Interviewer: What is the target, and where is the site?

Designer: It is a putative methyltransferase from a viral metagenome, possibly just one domain. The site combines phenylalanine-rich loops with a helical stretch. Structures and outcomes here are all computed, not measured.

Interviewer: The target sequence is MIGLPEPYYETELGKLYHGDCLEILPTLEPVDLVLTDPPYGIGMDKGFEGFEGFGGFGEPIARRQYDFEYDDKRPEPETLKAILRSSKNAMIFGGNFFADILPKSTHWIFWDKKNTMPTFGDGELIWTNFDRKSIKKVEWQYNGLLGKEKQRFHPNQKPVGLIIKLLSDYLKGKTVADFYAGSGTVSIACERMGIKWIACEKIEKLCAIAKQRIENERKQRKLF

The starting three-helix minibinder is DLKEFLLELIAAKLMKIVKEVEGPITEEVRREVRRQFREVVDNASEEFAGNEELRLTPADRARLREFVRGLMDFLAEKARRAAQ

Backbone model:
Amino acid sequence: MIGLPEPYYETELGKLYHGDCLEILPTLEPVDLVLTDPPYGIGMDKGFEGFEGFGGFGEPIARRQYDFEYDDKRPEPETLKAILRSSKNAMIFGGNFFADILPKSTHWIFWDKKNTMPTFGDGELIWTNFDRKSIKKVEWQYNGLLGKEKQRFHPNQKPVGLIIKLLSDYLKGKTVADFYAGSGTVSIACERMGIKWIACEKIEKLCAIAKQRIENERKQRKLF
Amino acid sequence: DLKEFLLELIAAKLMKIVKEVEGPITEEVRREVRRQFREVVDNASEEFAGNEELRLTPADRARLREFVRGLMDFLAEKARRAAQ
Repeated sequence: MIGLPEPYYETELGKLYHGDCLEILPTLEPVDLVLTDPPYGIGMDKGFEGFEGFGGFGEPIARRQYDFEYDDKRPEPETLKAILRSSKNAMIFGGNFFADILPKSTHWIFWDKKNTMPTFGDGELIWTNFDRKSIKKVEWQYNGLLGKEKQRFHPNQKPVGLIIKLLSDYLKGKTVADFYAGSGTVSIACERMGIKWIACEKIEKLCAIAKQRIENERKQRKLF
Repeated sequence: DLKEFLLELIAAKLMKIVKEVEGPITEEVRREVRRQFREVVDNASEEFAGNEELRLTPADRARLREFVRGLMDFLAEKARRAAQ
């Protein structure tokens, strides 16, 4: 039997694996919570018709053959099922885009982004398997680490503060897994909170970015 | 080159903001989109300021500002065509 893969990056609290989560899941011990943001399959990372890019950016995704081009296709049903078996509890961002795959849920979280413009969506849904019978609203603007007094919203990646709040409200254990790590936001939240974590990301350069973000978070904490 | 990948990732996030506009592209919407663009670039600059390899140089930021101008021009053209 070939041994387990080495992590791409590791801290005292967690391990980041470069690879498809299906290759890593069989070797992982169960975690207390899965908190992950899989691709929704709705084309949000593709280019625009009529926009050819500028300054070397924004080239059509179909012409990219390397590190920036990644598959935004939804996880296969078997992948989501395997992810759900790895933990008693799970939170899946964009769960409404997987409603044909995910089991029935009696407890959803609505992340209210507090957008002020009617032309932006109000928020996002998080599927959970927690044994509650309600919808919970969580209000959170992007209010980055350096601008926490500012009242702005950030429509981009999930904010670290949102992840911290979700973990604070729902984690009843010590370990978290994120099988679609991207640039590492869940791992950063875990590092800040002193929570053990496991993360998977199949794009090596995203792993490299996540590593640098996590290292920067750890340096900030050592200074205090 | 990891720096170039980071810049492309930032650019992709800027494009995602444009894709999330669901209704009429008014001047108020364009002002808000521009504000969000500045915040993305500023946050990325702060995130990597202490990393010599990934720090956004003045030239890097100028490239991103040029890209932002292109996106704003695209939005303005899209708004103009919808008004016709």

One candidate carries Glu8Ala/Val29Ile. Binder Glu8, in helix 1, touches target Phe57, and Val29, in helix 2, meets target Met117 and Thr119. What happens?

Designer: The pair is predicted to be neutral, so the baseline, our best design so far, stands. Ala8 meets target Tyr66 and Ile29 meets Met117 and Phe120, perhaps an even trade.

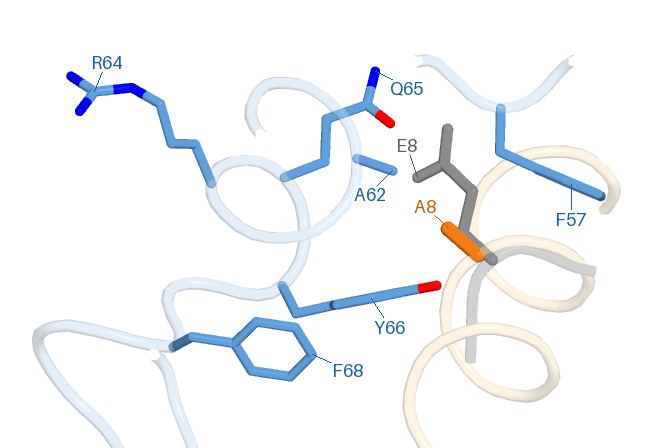
Glu8Ala near target Phe57 and Tyr66, with the old side chain gray, the new orange and target residues blue. Throughout, dashed lines are the polar contacts of just the one model drawn; the text goes by what most predictions agree on, which may be fewer bonds.

Interviewer: And Phe5Glu/Lys19Arg, in helix 1? Phe5 rests against target Phe68, Lys205, Leu206 and Ile209; Lys19 against Met44 and Phe48.

Designer: Predicted affinity decreases. Arg19 keeps those neighbors, while Glu5 forms a salt bridge with Lys205 but leaves the three hydrophobic residues, probably a poor exchange.

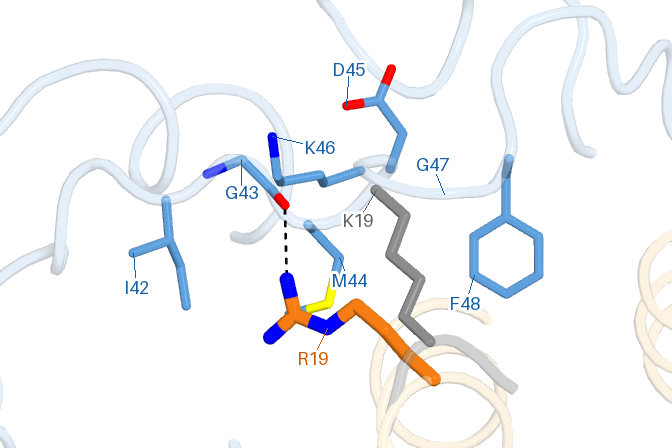
Lys19Arg beside target Gly43, Met44 and Phe48.

Interviewer: What about Lys16Gln/Val21Leu? Lys16 grazes target Met44 and Asn156; Val21, in a loop, contacts target Phe120.

Designer: This is predicted to improve binding and becomes the baseline. Gln16 settles against target Met44 and Pro155, and the longer Leu21 spans Thr119 and Phe120. Either could help through fuller packing.

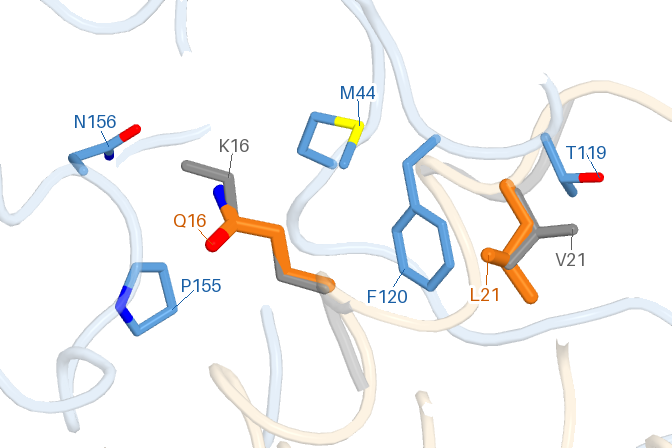
Lys16Gln/Val21Leu with target Met44, Pro155, Thr119 and Phe120.

Interviewer: Phe5Tyr/Phe67Val? Phe5 touches target Lys205, Leu206 and Ile209; Phe67, in helix 3, touches target Phe51, Phe54 and Phe57.

Designer: It ranks about level and isn't kept. Tyr5 retains Lys205 and Leu206, and Val67 only Phe57, so some of that packing seems dispensable.

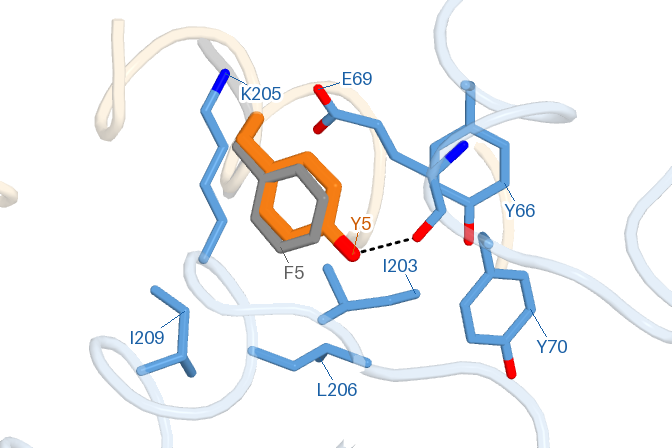
Phe5Tyr near target Lys205, Leu206 and Ile209.

Interviewer: Glu47His/Phe74Ser? Glu47, in helix 2, contacts target Phe153 and Asn216 and forms a salt bridge with Arg213. Phe74, in helix 3, covers target Phe48, Gly50 and Phe51.

Designer: The pair is computed to be strongly unfavorable. His47 loses the salt bridge and the Asn216 hydrogen bond, and little Ser74 reaches only Phe48. Either loss could matter.

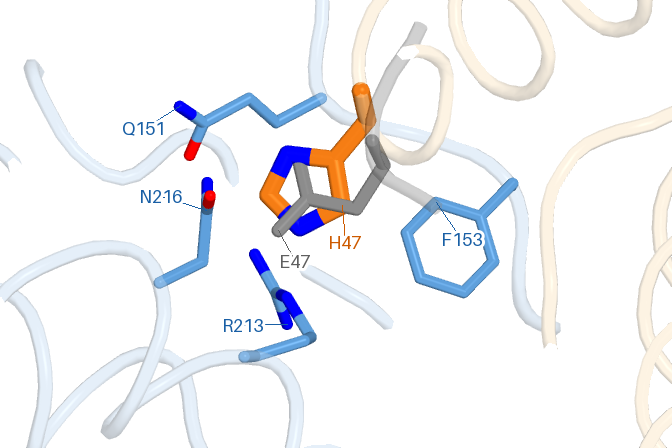
Glu47His with target Phe153, Arg213 and Asn216.

Interviewer: How does Ile10Ala/Val18Ala fare? These helix 1 residues lean on target Phe153 and Phe48, respectively.

Designer: It ranks lower. Ala18 still meets Phe48, but Ala10 hardly reaches Phe153. Smaller side chains probably bury less of those rings.

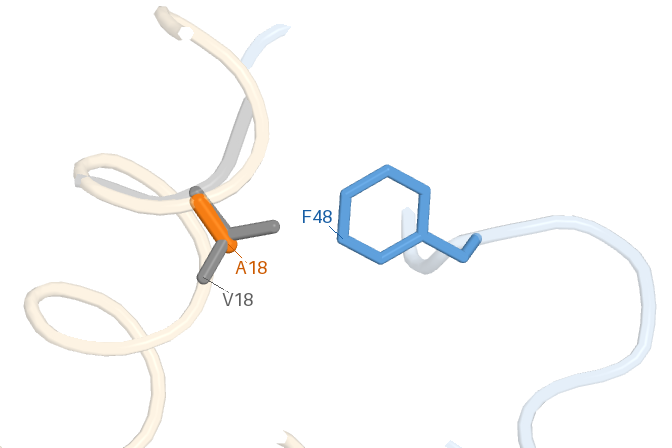
Val18Ala beside target Phe48.

Interviewer: Ala12Pro/Phe48Met? Ala12 brushes target Pro155, and the binder's Phe48 lies against target Phe153 and Arg213.

Designer: It is predicted to be severely deleterious, with no reliable placement of the binder. Proline may disrupt helix 1, though losing the aromatic ring could contribute.

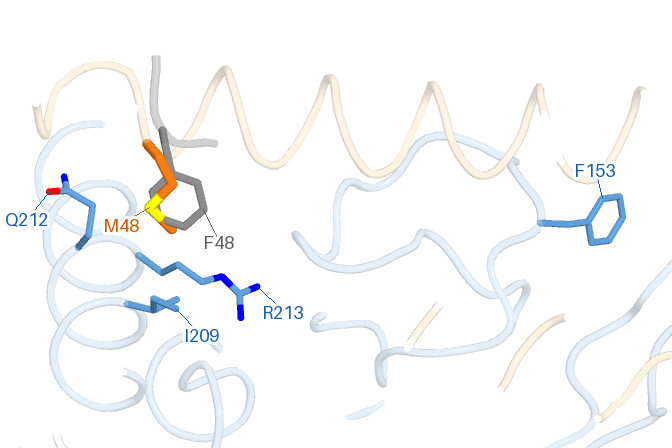
Binder Phe48Met near target Phe153, Ile209 and Arg213.

Interviewer: Val29Tyr/Glu66Trp? Val29 contacts target Thr119, and Glu66, in helix 3, target Gly55.

Designer: Predicted affinity falls. Trp66 finds target Phe54, but binder Phe67 loses it, and Tyr29 only skims Met117 and Thr119. The bulky rings may fit poorly.

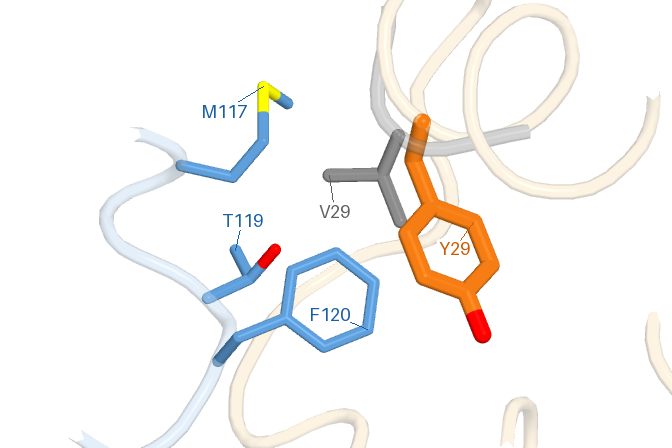
Val29Tyr near target Met117, Thr119 and Phe120.

Interviewer: Glu46Gln/Leu71Ala? Glu46 has a salt bridge to target Lys150, and Leu71 touches target Phe51.

Designer: The predicted effect is neutral, leaving the baseline unchanged. Gln46 hydrogen-bonds to Lys150, perhaps an adequate replacement, while Ala71 nearly lets go of Phe51.

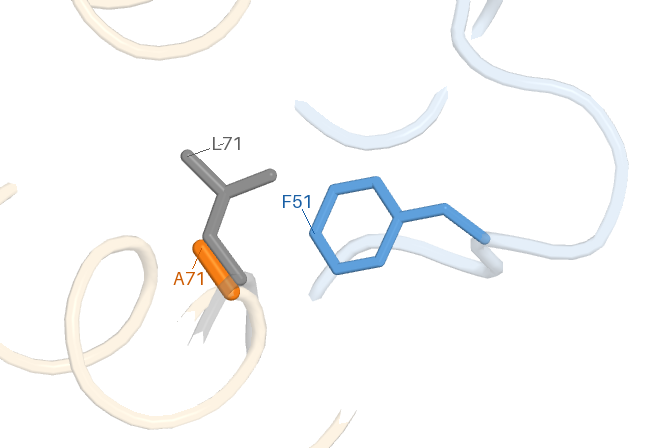
Leu71Ala beside target Phe51.

Interviewer: Phe5Leu/Glu22Ala? Phe5 sits on target Lys205, Leu206 and Ile209; loop residue Glu22 pairs backbones with target Thr119.

Designer: It ranks far lower, and the binding arrangement is uncertain. Alanine could make the same backbone bond, so I suspect the missing ring, without proof.

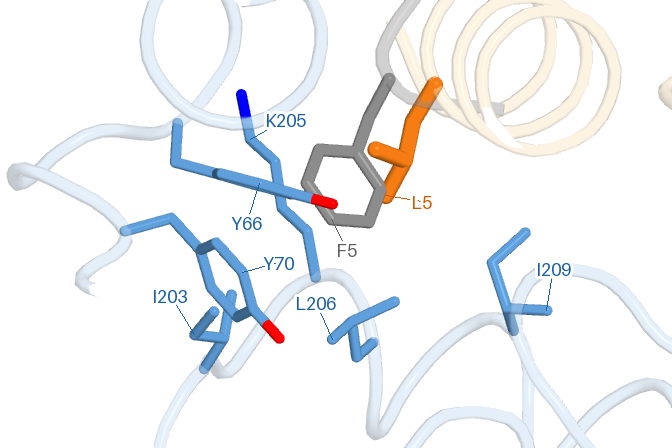
Phe5Leu near target Lys205, Leu206 and Ile209.

Interviewer: Ile10Tyr/Val29Thr, where Ile10 meets target Phe153 and Val29 target Thr119?

Designer: That is predicted to impair binding. Both contacts become marginal, and binder Leu9 and Lys13 lose target His154. Both positions may prefer branched, nonpolar side chains.

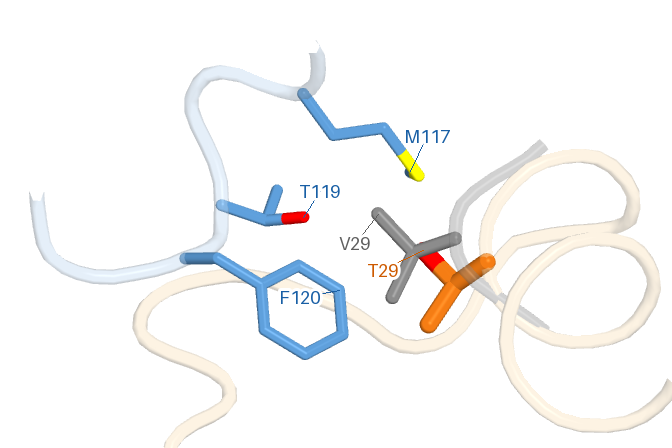
Val29Thr near target Met117, Thr119 and Phe120.

Interviewer: Glu32Arg/Gln36Glu, in helix 2? Glu32 touches target Met117 and Phe120; Gln36 grazes Phe120 and Gln151.

Designer: It is computed to be unfavorable. Arg32 keeps only Met117, and Glu36 just brushes target Asn143. Retreat from Phe120 may be the cost.

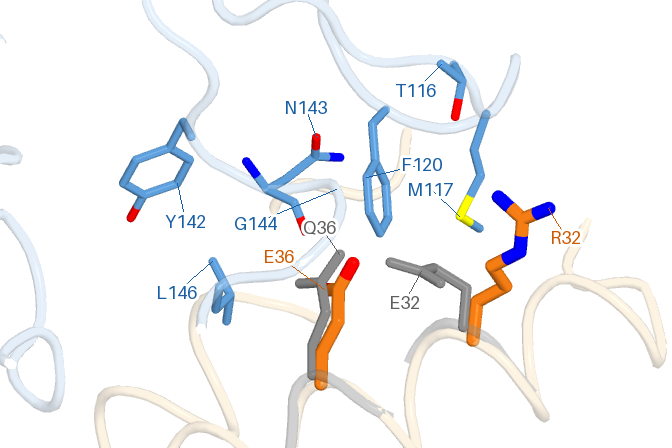
Glu32Arg/Gln36Glu with target Met117, Phe120 and Asn143.

Interviewer: Phe5Glu/Glu39Gln? Phe5 has its Lys205, Leu206 and Ile209 contacts, and Glu39 lightly touches target Asn143 and Gln151.

Designer: Predicted affinity drops sharply, and the binder shifts. Glu5 again pairs with target Lys205, while Gln39 finds no stable partner. Charge seems a poor replacement for the ring.

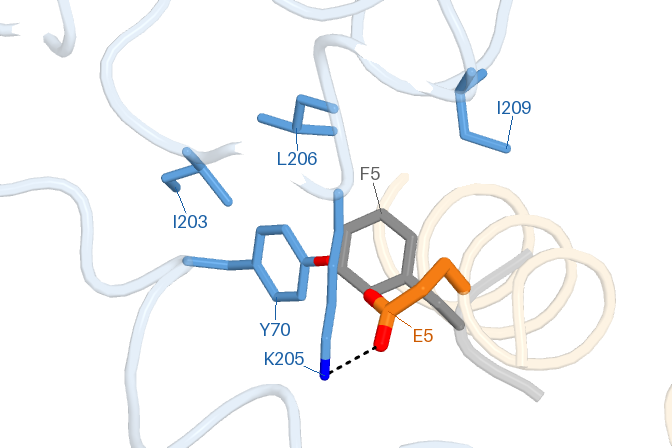
Phe5Glu near target Lys205, Leu206 and Ile209.

Interviewer: Lys13Ser/Glu28Asp? Lys13, in helix 1, lies along target Arg152 through Pro155, near the arginine's positive charge. Glu28 touches target Met117.

Designer: The pair is predicted to be beneficial and becomes the baseline. Ser13 hydrogen-bonds to the backbone of target Phe153 and His154, and binder Glu20 gains a salt bridge with Arg152. Asp28 hardly touches Met117. Relieved repulsion and the new bonds plausibly explain it, though neither substitution appears alone.

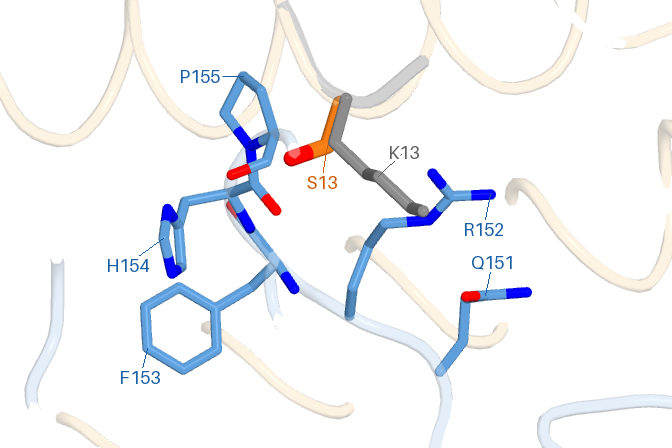
Lys13Ser beside target Arg152, Phe153, His154 and Pro155.

Interviewer: Glu8Leu/Glu47Gln? Glu8 contacts target Phe57 and Tyr66; Glu47 touches target Phe153 and Arg213 and hydrogen-bonds to Asn216.

Designer: It ranks lower. Leu8 moves to target Ile61 and Phe68. Gln47 loses Phe153 and one bond to Asn216, which may be the cost, since this baseline already lacks the Arg213 salt bridge.

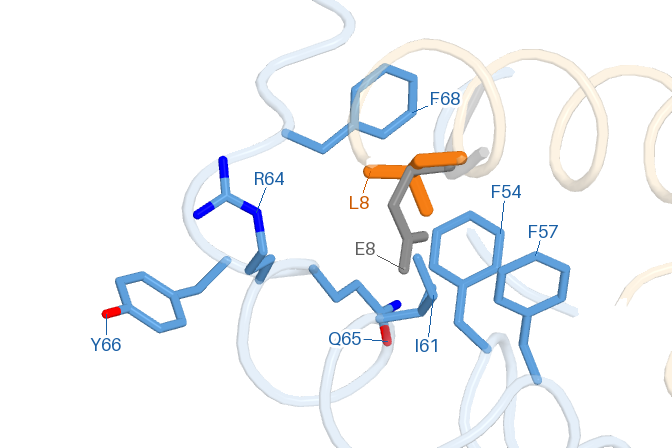
Glu8Leu near target Phe57, Ile61, Tyr66 and Phe68.

Interviewer: Which design comes out best?

Designer: The one with Lys13Ser/Lys16Gln/Val21Leu/Glu28Asp ranks far higher than the start, with a confidently predicted interface. Its sequence is DLKEFLLELIAASLMQIVKELEGPITEDVRREVRRQFREVVDNASEEFAGNEELRLTPADRARLREFVRGLMDFLAEKARRAAQ

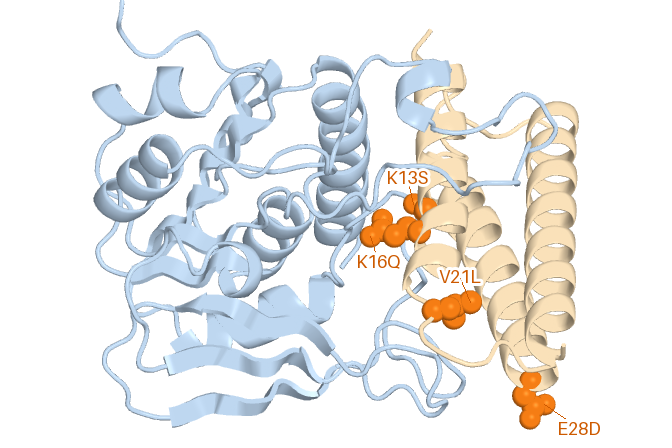
The final complex, target pale blue and binder pale orange, with substituted side chains as orange spheres.

Interviewer: What does this target want from a binder?

Designer: With substitutions always paired, these are inferences. The predictions favor an aromatic at binder position 5 against target Leu206, a small polar residue at 13 for the Phe153–His154 backbone, glutamine at 16 by Pro155, and branched hydrophobics at 21 and 29 by Thr119 and Phe120. They favor keeping Ile10, Glu32, Glu47, Phe48 and Phe74, while 46, 67 and 71 appear more tolerant. They disfavor glutamate or leucine at 5, proline within helix 1, tyrosine at 10 or 29, and positive charge beside target Arg152.